Mutations in a minibinder against Aspergillus Pdp3-interacting factor 1

The target was Pdp3-interacting factor 1 from Aspergillus.

Target sequence: MPQSSPQMEGGHHYLNGSPRVIFFTDFDGTVTLQDCNDYLVDNFGFGAEKRRMLELEVLNGTLAFRDAFQAMLDSVRLPFNECLRIVQESIQLDPGFVNFYLWAKEKSIPIVILSSGMTPMIEALLFSLFAGKPSNIYVNANNIAPHNGKHINMVGGWQIKYRDDRQVGQ

Starting binder: MIDKDIILVVIISDDEDMKDLVKDLLKNYPPVFVKFPSFASLSLDTLDDLYEQAEEGKEIDFEKYEK

Predicted structure:
């Protein structure tokens, strides 16, 4: 993945500094004012009506979350680099998060983002907003993979790649 | 952290399952958990107060921070 190296993707590397205080947060709608994935699906995928129908099926137990979410994301056929650009242009941070981040950074407190979303998208948004990789933010989310043998930056070329660890991201 | 130095875990999320997920990630840790629904209700004064209480080893009154 272009944003991550295998050396930097330890599941618990936020513990290496022996922190006394740790913050955990989800990303979409908490760190950000909008859900990045909903935004893409609603505006560039099969739309909000179909998305809400699939969400209801998940709530009612007739569809597994991972199957629904994959179908939603697969409906977004834009190349992945275009999805990143759109999210970076359209999604805003909660102002409270920015103040919180600065406070936590000053005290070297790790912030761990737990998300069912895609690490490359989360990192791309964070890097653009903070002009670089934040030193105390750790992302625990899913990845992306090529789709149909295409490069991720081609039309229909990417799909979500879920973590194997059932304890995280579900 | 592999040993038991963690004294406070703060969760910012409106997801009711988030606490259980974090407990599962941090197995063998007996931390104090405080949860806030969003960053909008979280002030720097609150953060300083929480941090100071944790550093002093005080019992944290969760009702003081729920709004």
């Amino acid at each position: 993945m272009p944003q991550s190296s295998p050396q930097m993707e330890g599941g618990h590397h936020y513990l290496n500094g022996s922190p006394r205080v740790i913050f955990f947060t989800d990303f979409d709608g908490t760190v950000t004012l909008q859900d990045c994935n909903d935004y893409l699906v609603d505006n560039f995928g099969f739309g909000a009506e179909k998305r809400r129908m699939l969400e209801l099926e998940v709530l009612n137990g007739t569809l597994a979350f991972r199957d629904a979410f994959q179908a939603m994301l697969d409906s977004v056929r834009l190349p992945f680099n275009e999805c990143l650009r759109i999210v970076q242009e359209s999604i805003q941070l909660d102002p409270g998060f920015v103040n919180f981040y600065l406070w936590a950074k000053e005290k070297s407190i790790p912030i761990v983002i737990l998300s069912s979303g895609m690490t490359p998208m989360i990192e791309a948004l964070l890097f653009s907003l903070f002009a670089g990789k934040p030193s105390n933010i750790y992302v625990n989310a899913n990845n992306i993979a090529p789709h149909n043998g295409k490069h991720i930056n081609m039309v229909g070329g990417w799909q979500i790649k879920y973590r194997d660890d059932r304890q995280v991201g579900q | 952290m592999i040993d038991k130095d963690i004294i406070l875990v703060v969760i910012i999320s409106d997801d009711e399952d988030m606490k259980d997920l974090v407990k599962d990630l941090l197995k063998n840790y007996p931390p104090v958990f405080v949860k806030f629904p969003s960053f909008a209700s979280l002030s720097l004064d609150t953060l300083d107060d929480l941090y100071e209480q944790a550093e002093e080893g005080k019992e944290i009154d969760f009702e003081k921070y729920e709004k």

All structures and effects described here were computed, and none was confirmed by experiment.

1. The I2F candidate ranked better than the starting design and became the reference. Position 2 lay in the binder's N-terminal loop and made no lasting contact with the target as either isoleucine or phenylalanine, so the interface offered no explanation for the gain.

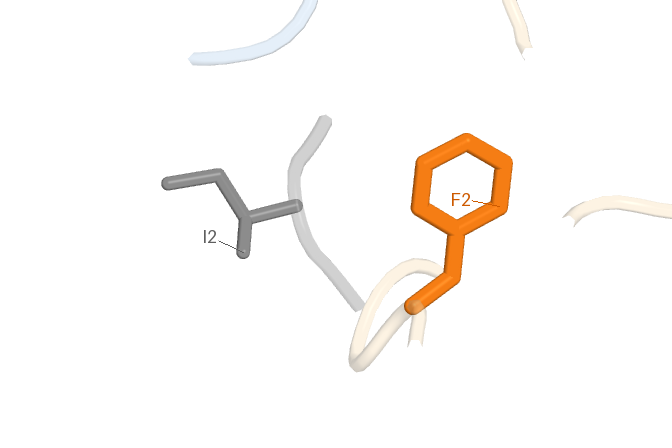
Binder mutation I2F, with no target residue near enough to draw; close-ups show the old side chain in gray, the new in orange and target residues in blue. In every panel, a dashed line is a polar contact in that particular model; the description keeps to bonds found in a majority of the models.

2. With Y51D, predicted affinity was lower. The tyrosine, on the binder's second helix, had lain against target V21, W103, K107 and I109. Aspartate kept W103 and formed a salt bridge with K107, but reached neither V21 nor I109. An ion pair apparently could not replace a broad ring on this largely nonpolar patch.

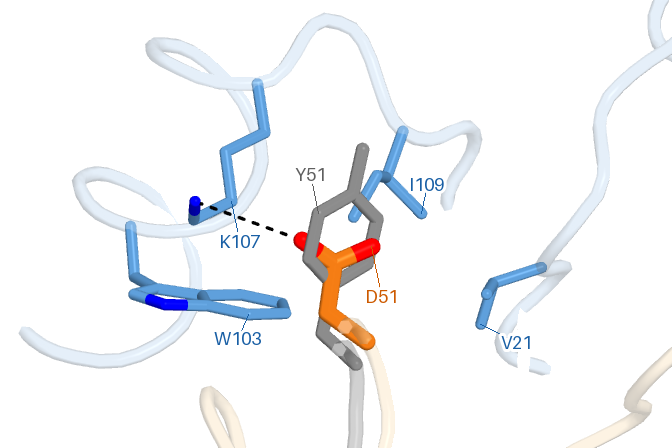
Binder Y51D with target V21, W103, K107 and I109.

3. A54E was a far poorer predicted binder. The alanine, also on the second helix, had only grazed target R20 and V21. Glutamate pressed against both and made a backbone hydrogen bond to R20, but no salt bridge. Meanwhile binder I7 lost its main-chain bond to R20, and binder L21 lost target Q167. The added contacts evidently brought no net benefit.

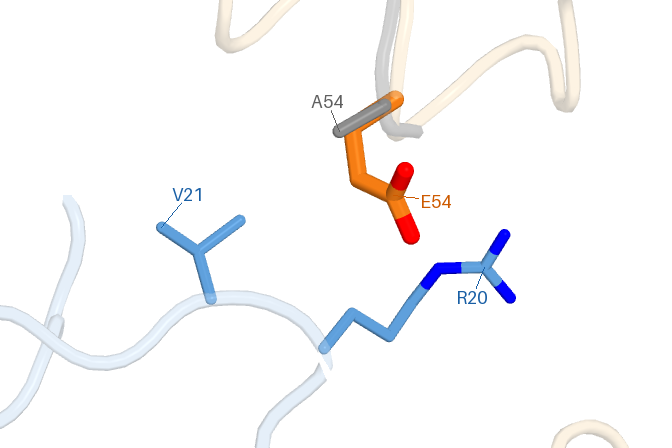
Binder A54E with target R20 and V21.

4. A54Q ranked worse than the reference. The neutral amide also leaned on target R20 and V21, while binder Y51 lost its contact with V21. Glutamate's charge was therefore probably not the whole problem at this position.

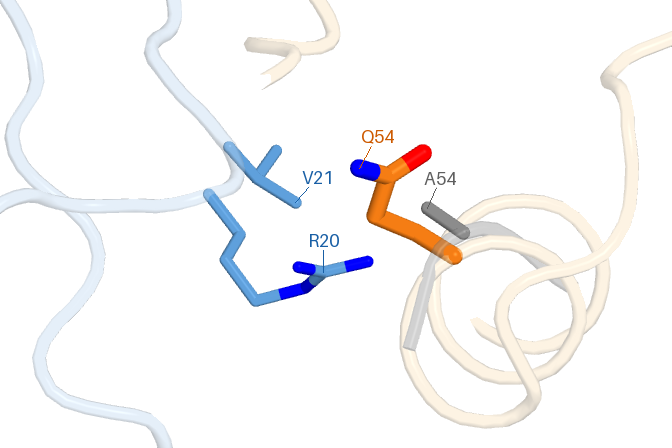
Binder A54Q with target R20 and V21.

5. L25K left predicted affinity about unchanged, and leucine stayed. On the binder's first helix, this residue traded packing against target L114 for a salt bridge with D165 and a hydrogen bond to the R166 backbone, at the price of approaching the positive R163. The gains and losses may have roughly cancelled.

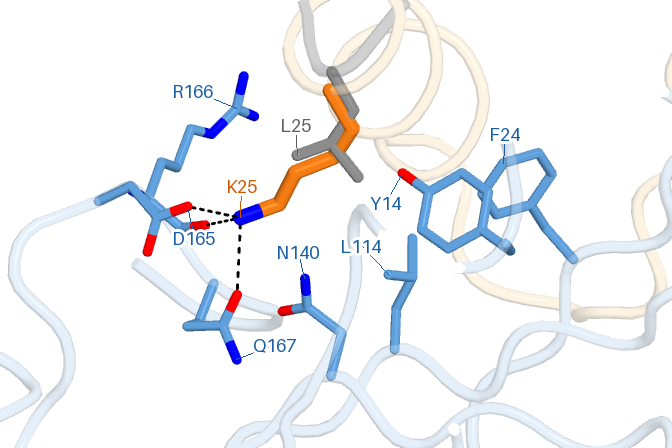
Binder L25K with target Y14, F24, L114, N140, D165, R166 and Q167.

6. A54R ranked level with the reference and was not kept. Arginine touched target R20 and V21 and hydrogen-bonded to the R20 backbone, despite the like charges. Binder I7 shifted from target R20 to I22, binder Y29 gained target L15, and binder Y51 lost V21. Neither bulk nor simple charge pairing explained why arginine was tolerated when glutamate and glutamine were not.

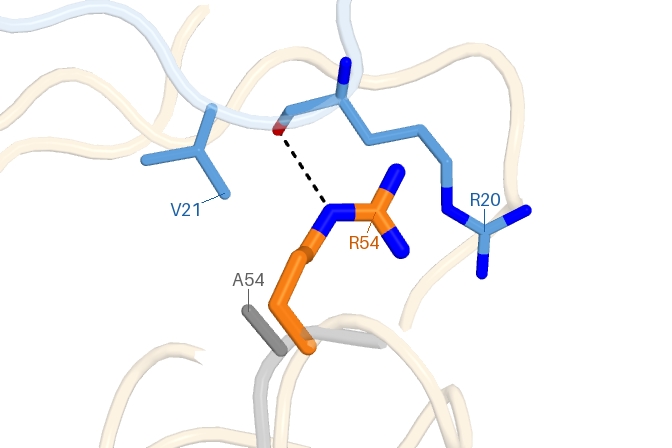
Binder A54R with target R20 and V21.

7. D20S/L47H/E55S was predicted to destabilize the complex greatly. Binder S20, in the first helix, gained a hydrogen bond to target R166. On the second helix, L47 had nestled among target F23, F100 and W103, whereas histidine touched only W103, and S55 gave up the salt bridge to target R20. A polar ring in that aromatic pocket was a plausible cause, though the mutations were not separated.

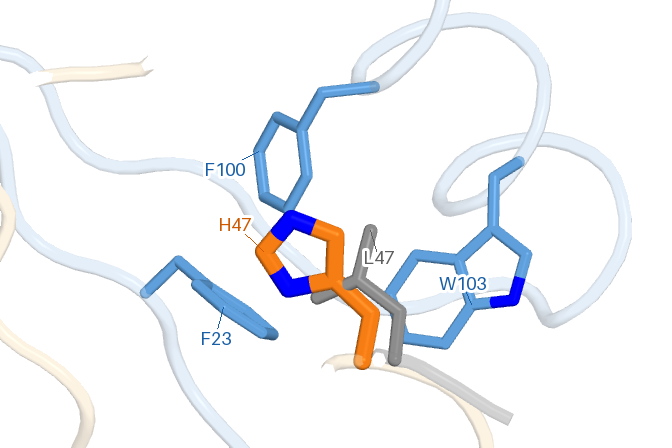
Binder L47H with target F23, F100 and W103.

8. For L8I/I12V/E55D, predicted affinity was lower. Positions 8 and 12, on the binder strand that paired with the target's, kept their main-chain bonds, but the smaller V12 no longer reached target F23. D55 lost the bridge to target R20, and binder I7 also let go of R20. A new salt bridge from binder E52 to target K107 apparently did not cover these losses.

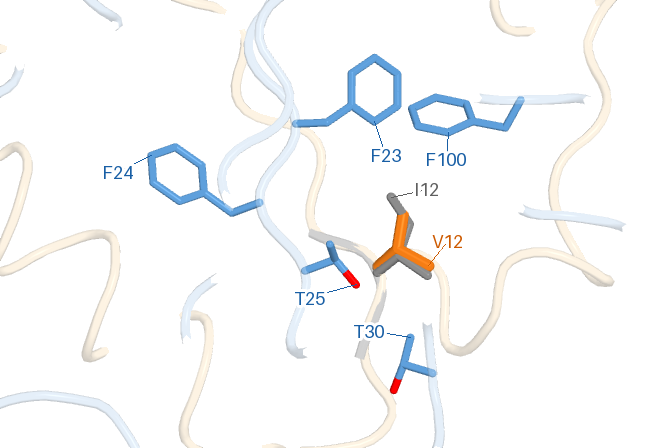
Binder I12V with target F23, F24, T25, T30 and F100.

9. K4I/V10L/L26I was far inferior by the score. Position 4, in the N-terminal loop, stayed clear of the target. On the strand, L10 kept valine's main-chain bonds to target I22 and F24 and its packing on F23. In the first helix, I26 held target F24 but lost L15. Such modest contact changes did not account for so large a drop.

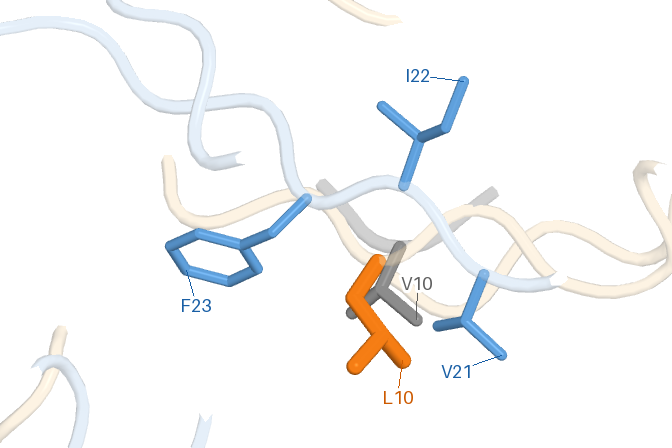
Binder V10L with target V21, I22 and F23.

10. I6L was a poorer predicted binder. In the loop leading into the strand, leucine kept isoleucine's contact with target I22 and added V21. The β-branched shape may have suited this stretch of backbone better, but the contacts did not show why.

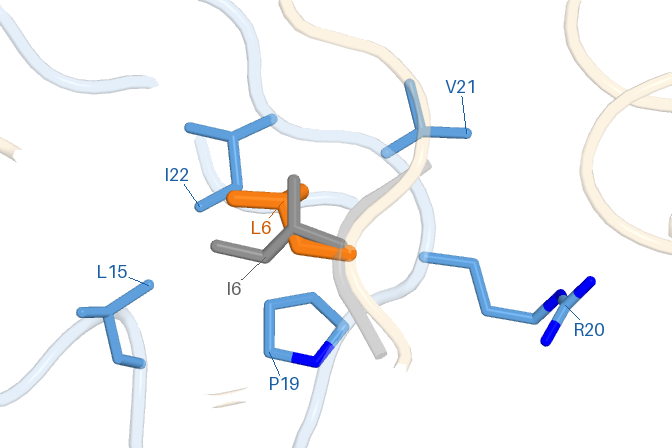
Binder I6L with target L15, P19, R20, V21 and I22.

11. L8Q made little difference to the ranking, so leucine was retained. Glutamine preserved the strand's main-chain bonds to target R20 and I22 and still rested on V21. Binder I7 moved from target R20 to I22, binder I12 gained target F100, and binder L21 lost target L114. Position 8 seemed able to accept a polar side chain of similar bulk.

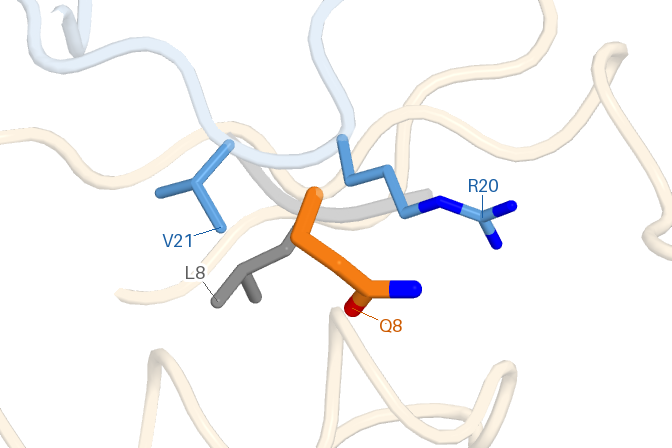
Binder L8Q with target R20 and V21.

12. L21Y/V22Q/F39N ranked far worse. The candidate could not be placed reliably on the target, so its contacts were unknown. In the reference's first helix, L21 had touched target L114, Q167 and V168, and V22 had touched target F24. Binder F39 had reached from a loop into a pocket formed by target T25, T30, V31, G96, F97 and F100. Making two nonpolar contact residues polar probably hurt, but no single mutation could be blamed.

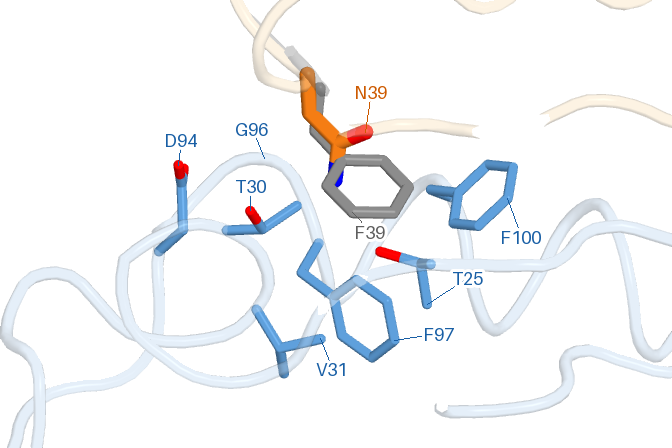
Binder F39N with target T25, T30, V31, D94, G96, F97 and F100.

13. With L8G/L47T/E55Q, predicted affinity was much lower. G8 kept the strand's main-chain bonds but lost target V21, T47 lost target F100, and Q55 reduced the salt bridge with target R20 to a hydrogen bond. Binder L42, L44 and E52 picked up target F100, N99 and K107, respectively. Thinner packing at positions 8 and 47 may have outweighed those gains.

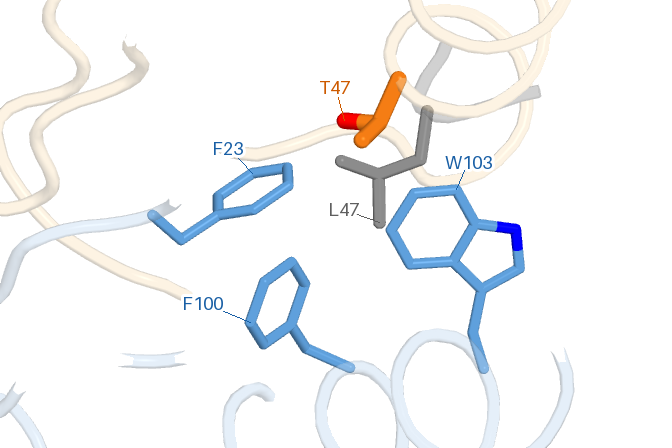
Binder L47T with target F23, F100 and W103.

14. I11L/D24Y/E55L was predicted to stabilize the complex and became the new reference. On the strand, L11 settled against target F24, which isoleucine had only brushed. On the first helix, Y24 lay against target R166, where aspartate had made no stable contact; aromatic rings often pack well on arginine. L55 gave up the salt bridge to target R20, which was thus dispensable in this combination. Binder M18 lost target T25, and binder D15 moved away from the like charge of target D26. The credit could not be divided among the three mutations.

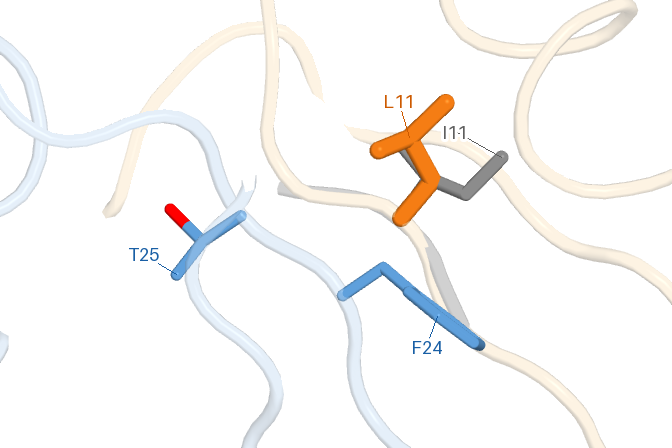
Binder I11L with target F24 and T25.

15. D14E ranked far worse than this reference. In the loop after the strand, aspartate had sat near the like-charged target D26, and glutamate moved clear. However, the whole binder shifted, and its L21, V22 and Y24 lost target Q167, F24 and R166, respectively. The shorter side chain may have helped shape the loop that positioned the first helix.

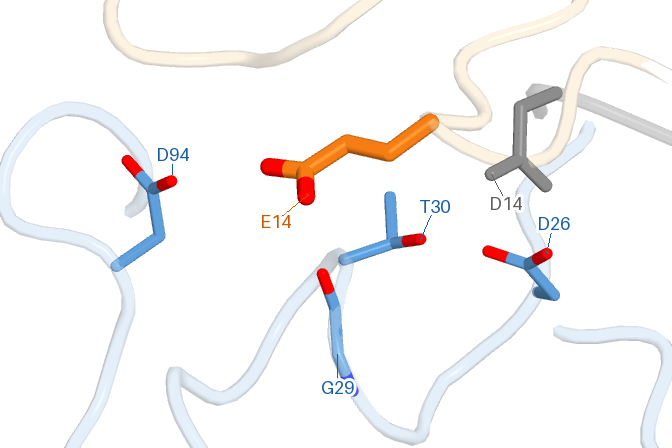
Binder D14E with target D26, G29, T30 and D94.

16. A40S was a much poorer predicted binder. Neither side chain at this loop position, next to binder F39, held a contact with the target. Elsewhere, binder L42 gained target F100, while binder L21 and Y24 lost target Q167 and R166. The effect was presumably indirect, and its size was unexplained.

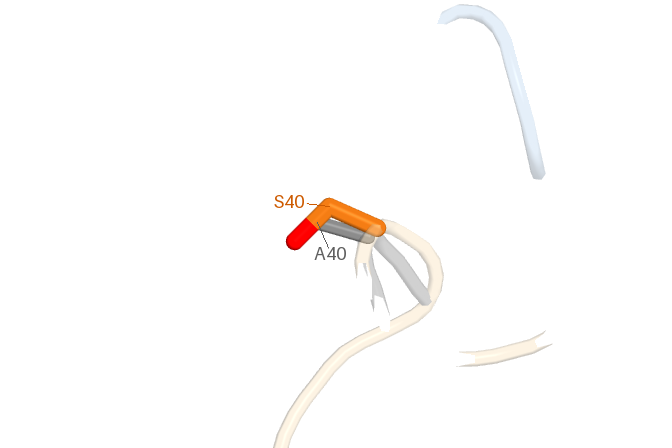
Binder A40S, with no target residue near enough to draw.

17. L55V was inferior by the score. Both side chains only skimmed target R20, and binder D48 even gained a salt bridge to target K107. The contacts gave no reason for the loss, though valine's weaker preference for helices might have contributed.

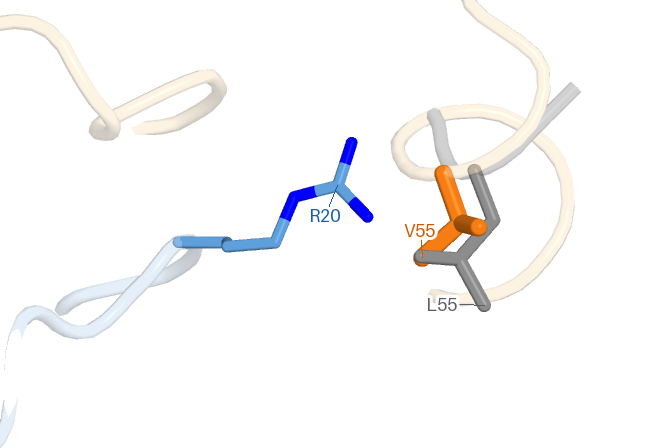
Binder L55V with target R20.

18. I6E/L21K/A40S was predicted to destabilize the complex. E6 lost the packing on target I22, and S40 just grazed target D94. Binder L21 had touched target L114, R166, Q167 and V168, whereas lysine only brushed L114. Binder I7 and L11 lost target R20 and F24, despite new packing by binder F2, I7 and Y29. Charges at two nonpolar contact sites plausibly hurt, but A40S had already ranked worse alone.

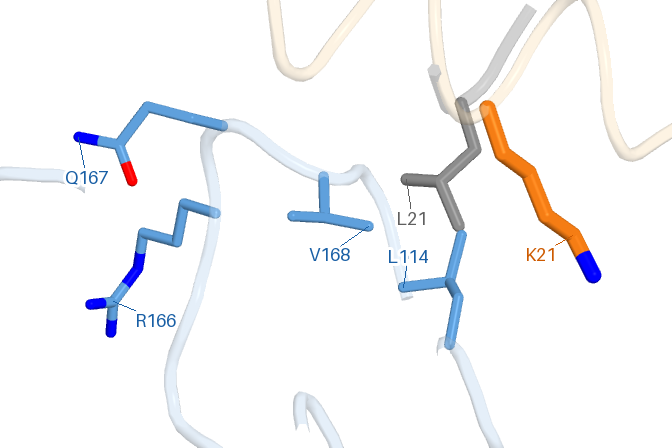
Binder L21K with target L114, R166, Q167 and V168.

The best design was candidate 14, which carried I2F/I11L/D24Y/E55L, ranked better than the start and had a confidently predicted interface.

Final binder: MFDKDIILVVLISDDEDMKDLVKYLLKNYPPVFVKFPSFASLSLDTLDDLYEQALEGKEIDFEKYEK

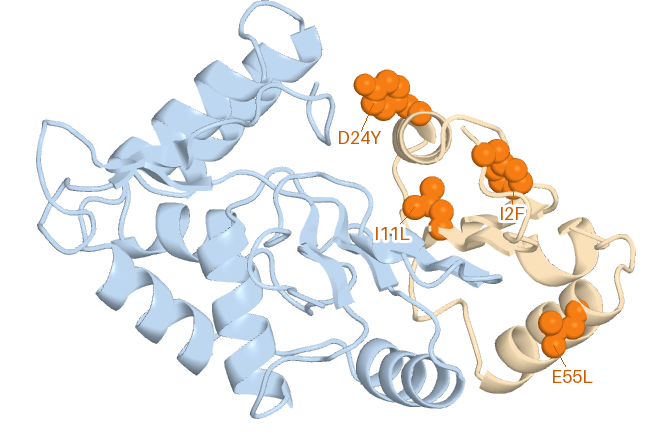
The final complex, with the target pale blue, the binder pale orange and side chains that differ from the start as orange spheres.

The predictions favored a binder whose residues 7 to 12 paired, backbone to backbone, with target R20, I22 and F24, with nonpolar side chains at 9 to 12 covering target F23 and F24. Beside that strand, they favored an aromatic ring at binder 51 over target V21, W103, K107 and I109. The best design also kept F39 in the pocket around target F97 and F100, L47 among target F23, F100 and W103, and L21 against target L114, and added L11 on target F24 and Y24 on target R166. These five positions were changed only in combinations, so their individual roles remained inferences.

Binder positions 8 and 25 tolerated glutamine and lysine, and 54 tolerated arginine but not glutamate or glutamine. The predictions argued against trading nonpolar packing at 21, 39, 47 or 51 for polar groups, and a new salt bridge was no assurance of higher predicted affinity. They also favored leaving binder I6, D14, A40 and L55 alone, since even conservative mutations there ranked worse.